Designing a minibinder against a RelE/ParE family toxin from Oenococcus oeni

A phenylalanine on a helix near the target's C-terminus stands out at this site, its ring covered by two helices of the starting binder and flanked by lysines. The target is a type II toxin-antitoxin system toxin of the RelE/ParE family from Oenococcus oeni, and the binder has 64 residues. Every structure and outcome here comes from calculation, with nothing measured at the bench.

Target sequence: MLNFIFPASFNKKWRSLDLNDSDKEDLKYLIANYVKNVPLNDKGQKFPGDVIRKTAGAIKYRYAPSNTNQGKSGSYRIIYFIYSEDGQNVYFLDIYPKNVKENLTDEEENKIKVFIKKFKKELRKRRK

Starting binder: MTEEELKELAKLSDEELVKKAVEGLVEIAKGNNDSEEETEADKYLAAYFNVSKELKELKEKLKQ

A model of the two together, with the target as the first chain:
């Protein structure tokens, strides 16, 4: 089972980019469709995007809205990670247009790493 | 976010911010659906990632 977690800070950025609820359904569909159609391999379930090194599992996904005719020329970059708790959970951390922020800084990557490690460690601790 | 909340968040270190955010978000992830607790945890997480330019500038002034 695949769950999608949209924190308030992500939602604020989403709306500031003029993306709506229909665009969220589009995003969820694109991720779910990828997961459904990509076979499991010896490394487990694959999720769309590229793993960001030094972040403990954050993924950078290039999102291009599929159902808009708004003449979009660029795409967005979405930062998310996966955790297991009653299924697979897609936790959204950040979104930005590609032309506003080219890459995460080393500081940003380290902050993401620390958060993900602490989040997963605390989640595992309370599971027992 | 109020100016008072911003000042209080600016006093916290990155370690304190991430700790407070994680504590709240894990409770929510395990099915504790307290909407006020979720909003509070999201404030700490937003401060940790410096999503507010005003907060980042205030932190710099406080640390000199």
């Amino acid at each position: 089972m695949l769950n999608f977690i949209f924190p308030a800070s992500f939602n604020k950025k989403w709306r500031s980019l003029d993306l709506n609820d229909s665009d969220k359904e589009d995003l969820k569909y694109l991720i779910a469709n990828y997961v459904k159609n990509v076979p499991l391999n010896d490394k487990g379930q694959k999720f769309p995007g590229d793993v960001i090194r030094k972040t403990a599992g954050a993924i950078k996904y290039r999102y291009a809205p599929s159902n808009t005719n708004q003449g979009k020329s660029g795409s967005y970059r979405i930062i998310y990670f996966i955790y297991s708790e009653d299924g697979q959970n897609v936790y959204f951390l950040d979104i930005y247009p590609k032309n506003v922020k080219e890459n995460l800084t080393d500081e940003e990557e380290n902050k993401i790493k620390v958060f993900i490690k602490k989040f997963k460690k605390e989640l595992r601790k309370r599971r027992k | 976010m109020t100016e008072e909340e911003l000042k209080e968040l600016a006093k916290l270190s990155d370690e304190e911010l991430v700790k407070k955010a994680v504590e709240g978000l894990v409770e929510i992830a395990k099915g504790n659906n307290d909407s006020e607790e979720e909003t509070e945890a999201d404030k700490y997480l937003a401060a940790y990632f410096n999503v507010s330019k005003e907060l980042k500038e205030l932190k710099e002034k406080l640390k000199q």

That phenylalanine is the target's Phe115, initially met by Val18, Val22 and Leu25 of the binder's second helix and Leu45 and Phe49 of its third. Each mutant changes the binder and is compared with the best design so far, and its changes are dropped unless it ranks better.

Mutant 1, Leu25→Val with Glu27→Gln, makes no appreciable predicted difference. The shorter valine still reaches the target's Phe115 and Phe119. Gln27 trades a salt bridge with the target's Arg126 for a hydrogen bond, so both contacts survive in some form.

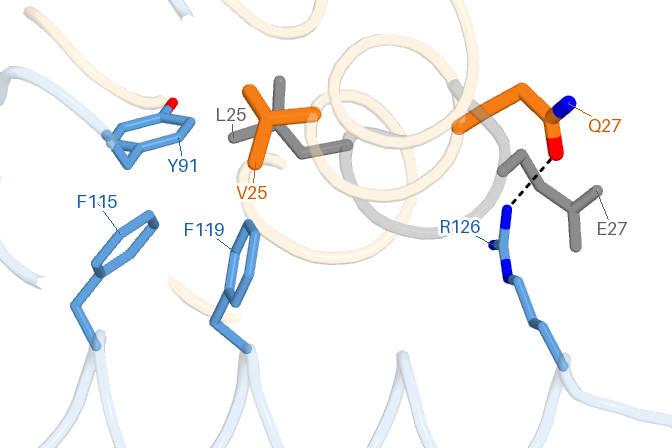
Leu25→Val and Glu27→Gln near the target's Phe115, Phe119 and Arg126, with old side chains gray, new ones orange and target residues blue. Each close-up shows one of several predicted models, with close polar atoms joined by dashes; the text counts only contacts that most of the models share.

Mutant 2 combines Val22→Phe and Tyr48→Gln, and the predicted effect is strongly negative. Val22 sat against the target's Phe115, Lys118, Phe119 and Glu122, while Tyr48 packed and hydrogen-bonded at Lys111. The calculation finds no reliable placement for the mutant, so crowding at 22 and loss of the ring at 48 remain guesses.

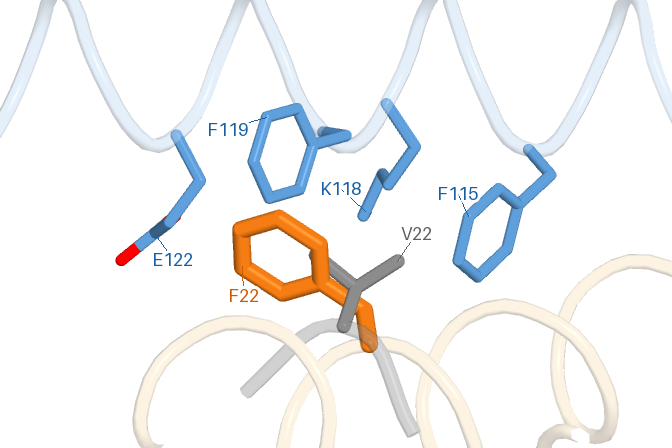
Val22→Phe beside the target's Phe115, Lys118, Phe119 and Glu122.

Mutant 3, Asp42→Ala with Phe49→Trp, ranks worse. In the third helix, alanine cannot make the aspartate's hydrogen bond to the backbone of the target's Ala8. Trp49 keeps the target's Ile112 and Phe115 but exchanges Lys111 for Leu93. Either change could be responsible.

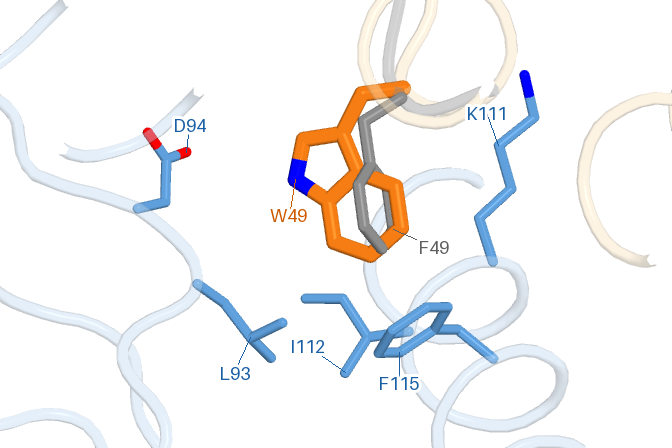
Phe49→Trp among the target's Leu93, Lys111, Ile112 and Phe115.

Mutant 4 carries Val26→Ile and Asn50→His, for a predicted gain. Ile26 offers a little more hydrophobic surface to the same target residues, Phe119, Glu122, Leu123 and Arg126. In the loop after the third helix, Asn50 only grazed the target's Lys111, whereas His50 lies against Lys13 and Asp94 and hydrogen-bonds to the Leu93 backbone. The binder's Leu25 also reaches the target's Phe81 and Tyr91. The credit cannot be divided, and both changes enter the best design so far.

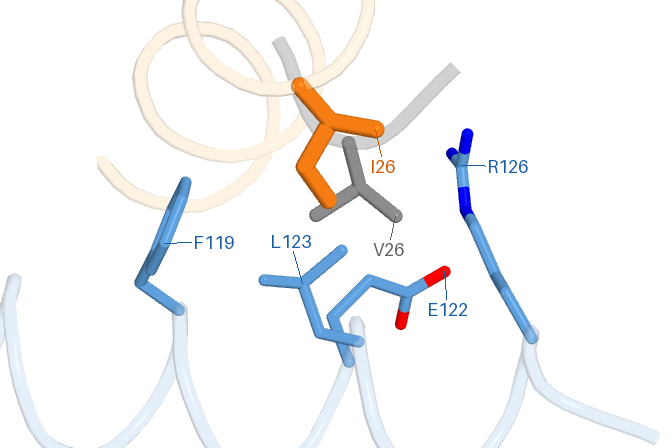
Val26→Ile against the target's Phe119, Glu122, Leu123 and Arg126.

Mutant 5, with Ile26→Arg, Phe49→Met and Lys56→Asn, is disfavored by the calculation. Arg26 forms a salt bridge with the target's Glu122, but gives up Phe119 and Leu123 and brings positive charge close to Arg126. Met49 loses the target's Leu93, and position 56 had little contact to lose. The new ion pair probably does not repay the lost hydrophobic packing.

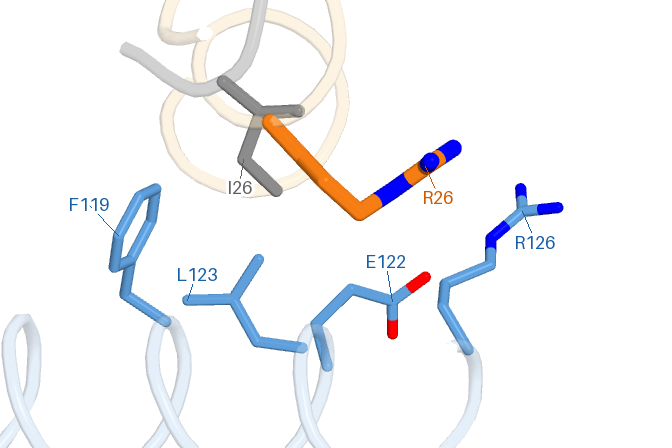
Ile26→Arg near the target's Phe119, Glu122, Leu123 and Arg126.

Mutant 6 brings together Leu25→Val, Glu27→Gln and Lys56→Asp, with a large predicted loss. Val25 falls short of the target's Phe81, Gln27 scarcely meets Arg126, and Asp56 has no lasting partner. The first two changes were harmless as a pair in mutant 1, before Leu25 reached Phe81. The same shortening may now cost more, though Asp56 could also contribute.

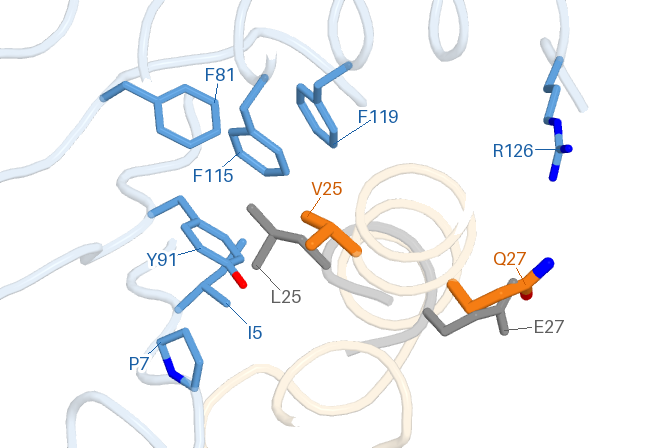
Leu25→Val and Glu27→Gln with the target's Phe81, Tyr91, Phe115, Phe119 and Arg126.

Mutant 7, Asn33→Glu with Ser35→Gly, is predicted to be harmless, with no gain. Both lie in the loop between the second and third helices. Glu33 loses packing on the target's Ile5 and a backbone hydrogen bond to Phe6. Gly35 preserves the bonds to the target's Phe6 and Asn11, which need only the binder's main chain and may explain the tolerance.

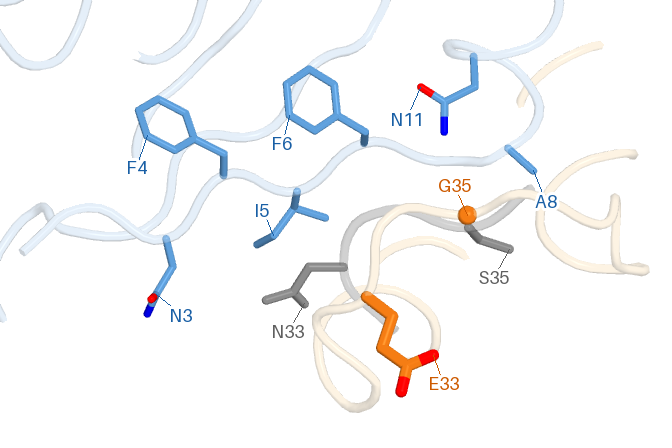
Ser35→Gly and Asn33→Glu beside the target's Ile5, Phe6 and Asn11.

Mutant 8 introduces Val22→Ile, Lys30→Leu and His50→Trp, and ranks worse. Ile22 keeps the valine's partners, and Leu30 replaces a like-charge approach to the target's Arg126 with packing on Leu123 and Arg126. Trp50, however, lacks the hydrogen bond to the target's Leu93, and the binder's Leu25 leaves Phe81 and Tyr91. The added bulk may unsettle the fit.

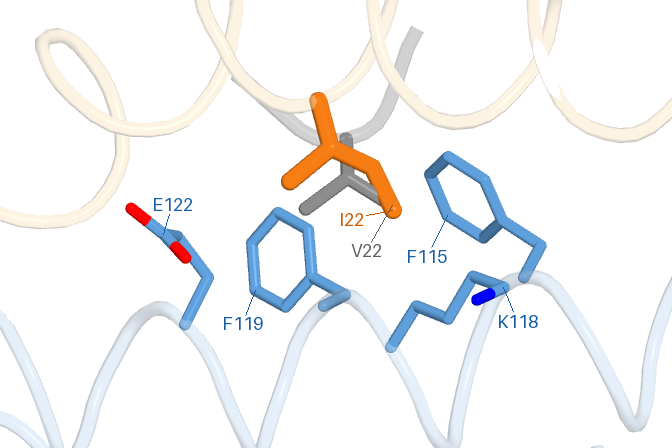
Val22→Ile against the target's Phe115, Lys118, Phe119 and Glu122.

For mutant 9, Met1→Phe, Glu23→Ala and Leu25→Lys, the predicted effect is sharply negative. Positions 1 and 23 hardly met the target to begin with. Leu25 nestled among the target's Phe81, Tyr91, Phe115 and Phe119, whereas Lys25 makes only glancing contacts. A charge in this aromatic patch is the likeliest cause.

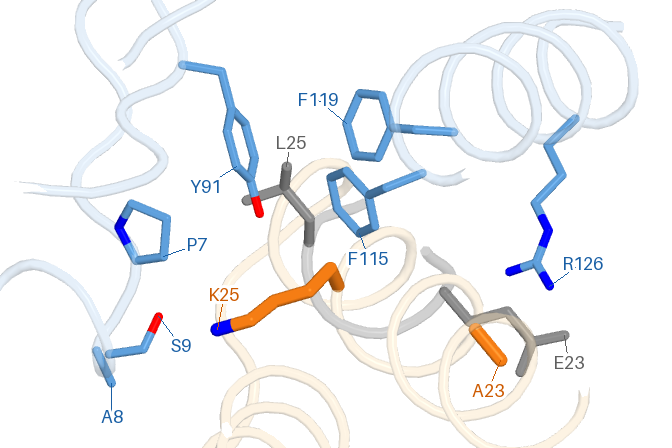
Leu25→Lys and Glu23→Ala near the target's Tyr91, Phe115, Phe119 and Arg126.

Mutant 10, with Ala29→Glu, Asn33→Gly and Tyr48→Phe, gives a predicted loss. Glu29 adds hydrogen bonds to the target's Asn89 and Tyr91, while Gly33 keeps its backbone bond to Phe6 but leaves Ile5. Without the hydroxyl, Phe48 cannot hydrogen-bond to the backbone of the target's Lys111. These losses may outweigh the new polar contacts.

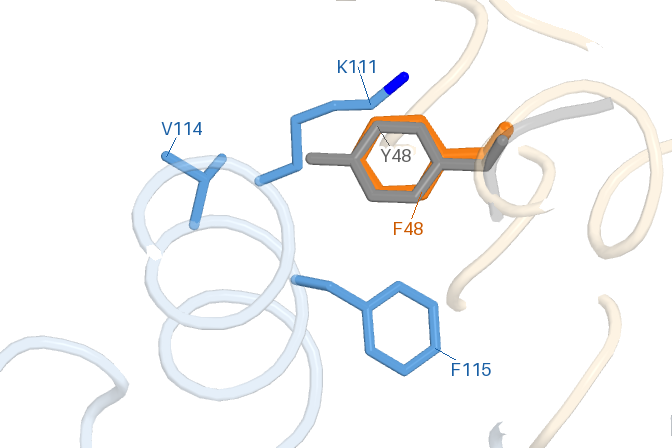
Tyr48→Phe beside the target's Lys111, Val114 and Phe115.

Mutant 11 makes Lys30→Pro, Glu37→Leu and Phe49→Met, and is heavily disfavored. The binder shifts on the target, with Met49 losing Leu93 and Phe115 and the binder's Asn33 leaving Ile5 and Phe6. Position 37 only brushes the target's Ala8 either way. Proline lacks a backbone NH and may distort the second helix, compounding the loss of the ring at 49.

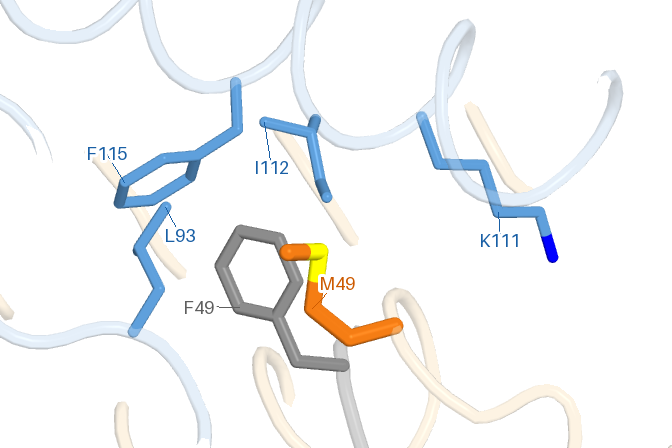
Phe49→Met with the target's Leu93, Lys111, Ile112 and Phe115.

Mutant 12, Ala21→Met with Asn33→Val, ranks far worse. Met21 still meets the target's Phe115, but Val33 loses Ile5 and Phe6, and the neighboring Asp34 lets go of the target's Phe6, Asn11 and Lys24. Since glutamate at 33 was tolerated in mutant 7, the wider loss of loop contacts seems more telling. Either the branched valine or the bulkier methionine might cause it.

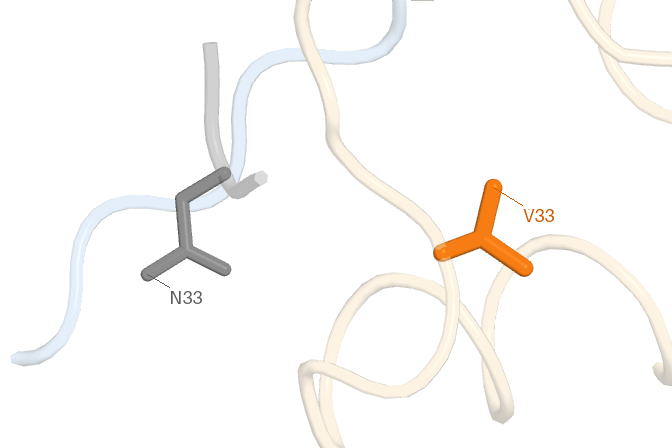
Asn33→Val with the old binder laid onto the new pose and no target residue close enough to draw.

Mutant 13, comprising Glu23→Leu, Leu25→Phe and Glu27→Arg, is predicted to be harmful. Leu23 gains packing on the target's Glu122, but Phe25 gives up Phe81 and Phe119 while picking up Pro7, suggesting that a ring fits here less well than leucine. Arg27 cannot keep the salt bridge to the target's equally positive Arg126.

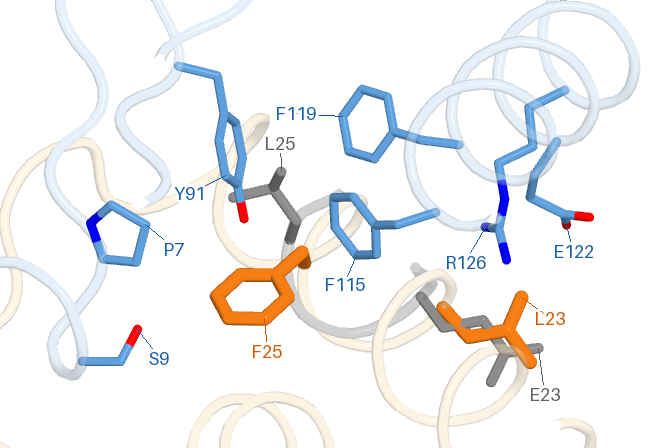
Leu25→Phe and Glu23→Leu near the target's Pro7, Tyr91, Phe115, Phe119 and Glu122.

Mutant 14 has Val18→Ile, Lys30→Asn and Leu45→Met, and the calculation disfavors it. Ile18 adds the target's Val114, Asn30 removes the like charge near Arg126, and Met45 retains Pro7 and Phe115. These local contacts do not explain the result, although the binder's Asn33 and Asp34 both lose hold of the target's Phe6.

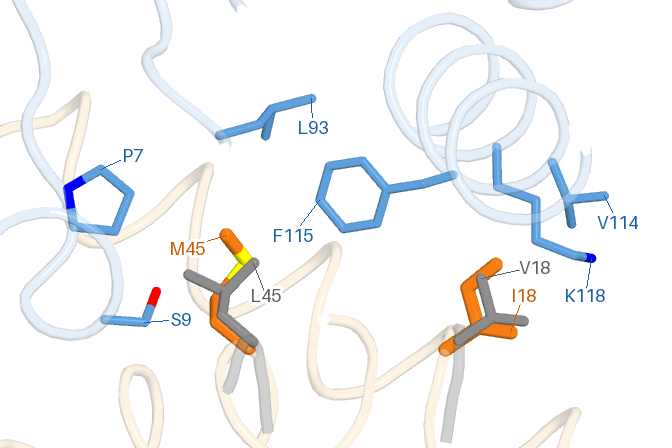
Val18→Ile and Leu45→Met near the target's Pro7, Val114, Phe115 and Lys118.

Mutant 15, Glu27→Val with Asp34→Tyr, ranks worse. Val27 forfeits the salt bridge to the target's Arg126. In the loop, Asp34 packed on the target's Phe6, hydrogen-bonded to Asn11 and paired with Lys24, while Tyr34 merely skims Phe6. A small acid appears better suited to these polar partners.

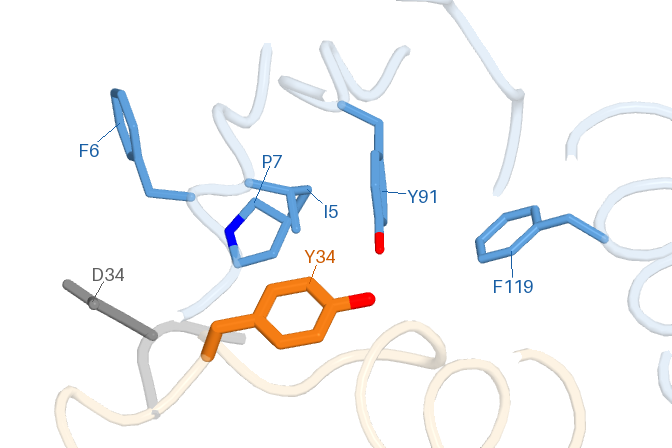
Asp34→Tyr with the old binder laid onto the new pose, near the target's Ile5, Phe6 and Pro7.

Mutant 16 combines Ala29→Lys, Tyr48→Trp and Val51→Pro, and the predicted effect is positive. Lys29 extends from the target's Ile5 to Tyr91. Trp48 keeps both the hydrogen bonds to the target's Lys111 and the packing on Lys111 and Phe115, and its broader ring adds Val114. Pro51 makes only faint contact, and the binder's His50 loses its bond to the target's Leu93. Wider packing plausibly accounts for the gain, and all three changes pass into the best design so far.

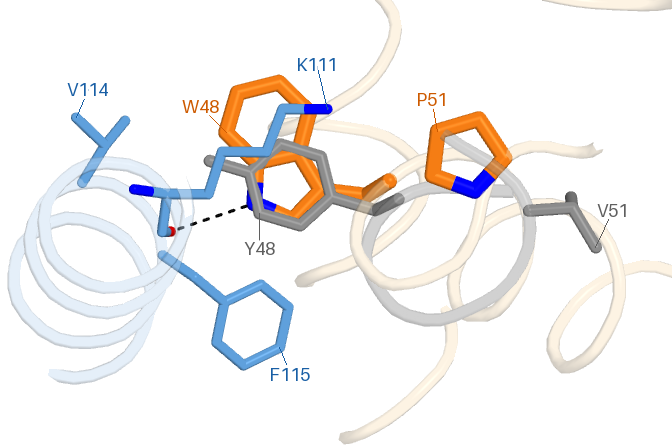
Tyr48→Trp against the target's Lys111, Val114 and Phe115.

Mutant 17, with Lys19→Ala, Trp48→Tyr and Lys59→Arg, brings a large predicted loss. Ala19 largely gives up the target's Lys118, and Tyr48 keeps Lys111 but loses Val114 and Phe115. Position 59 has no steady contact in either form, so reduced cover of the target's helix is the likelier explanation.

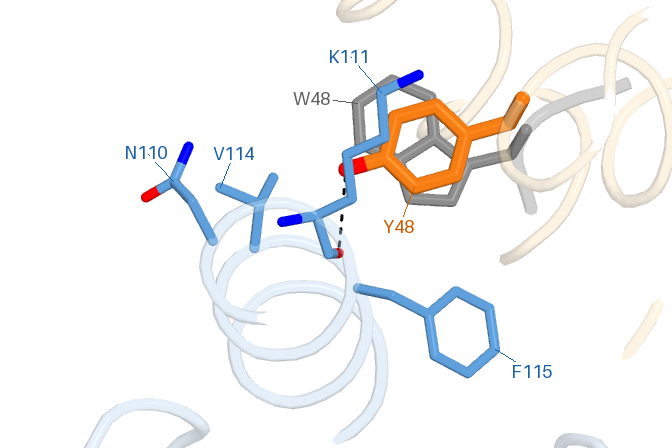
Trp48→Tyr near the target's Asn110, Lys111, Val114 and Phe115.

Mutant 18, Asp42→Asn with Trp48→Tyr, is predicted to be harmful. Asn42 moves its hydrogen bond from the backbone of the target's Ala8 to that of Ser9. Tyr48 holds the target's Lys111 and Phe115 this time, but again misses Val114.

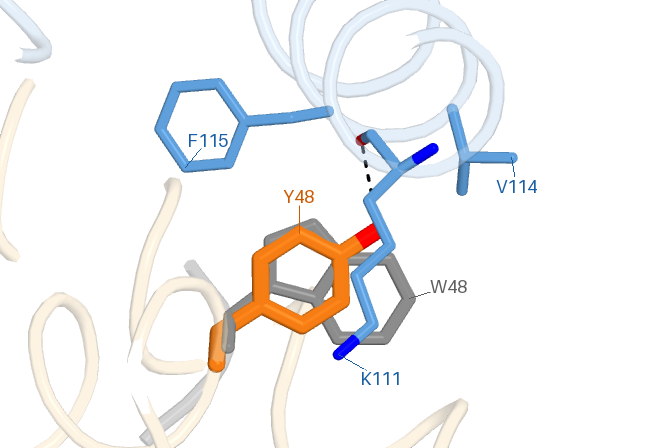
Trp48→Tyr beside the target's Lys111, Val114 and Phe115.

Mutant 19 pairs Thr39→Ser with Trp48→Tyr and ranks far worse. Neither residue at loop position 39 keeps a target contact. Tyr48 loses the target's Val114 and Phe115, and the binder's Leu25 slips from Phe81 and Tyr91. The repeated losses point to the value of tryptophan at 48, although it is never changed alone.

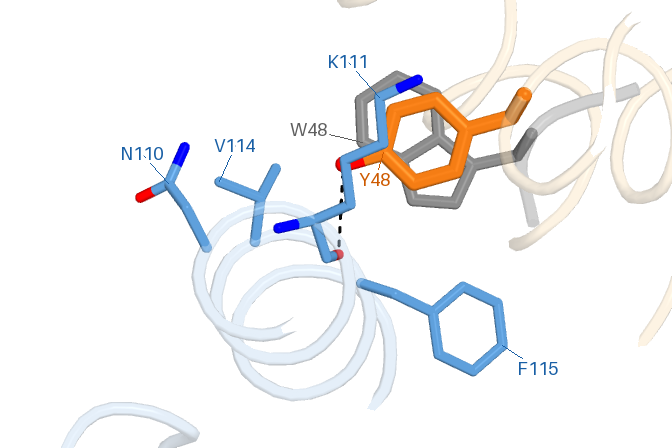
Trp48→Tyr with the target's Asn110, Lys111, Val114 and Phe115.

The best design overall is mutant 16, which carries Val26→Ile, Ala29→Lys, Tyr48→Trp, Asn50→His and Val51→Pro. It ranks far better than the start, and its interface is predicted with confidence.

Final binder: MTEEELKELAKLSDEELVKKAVEGLIEIKKGNNDSEEETEADKYLAAWFHPSKELKELKEKLKQ

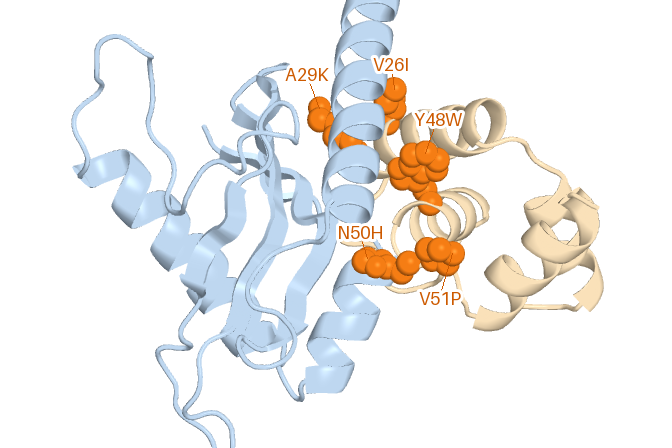
The final complex, with the target pale blue, the binder pale orange and side chains that differ from the start as orange spheres.

The predictions favor a binder that covers the target's Phe115 and Phe119 with closely fitted hydrophobic side chains: valines at 18 and 22, isoleucine at 26, leucine at 45, and a leucine at 25 that also reaches the target's Phe81 and Tyr91. They favor tryptophan at 48, which both hydrogen-bonds and packs along the target's helix, followed by phenylalanine at 49 and histidine at 50. At the edge, the preferred design has Lys29 lying on the target's Tyr91, a loop whose backbone pairs with the target's Phe6, and aspartates at 34 and 42 for the target's Lys24 and Ala8 backbone. The calculation disfavors mutants with positive charge at 25 or 26, rings at 22 or 25, proline at 30, or smaller side chains at 48 and 49, and those that pull the loop away from the target. Because changes always come in groups, these preferences for individual positions remain inferences.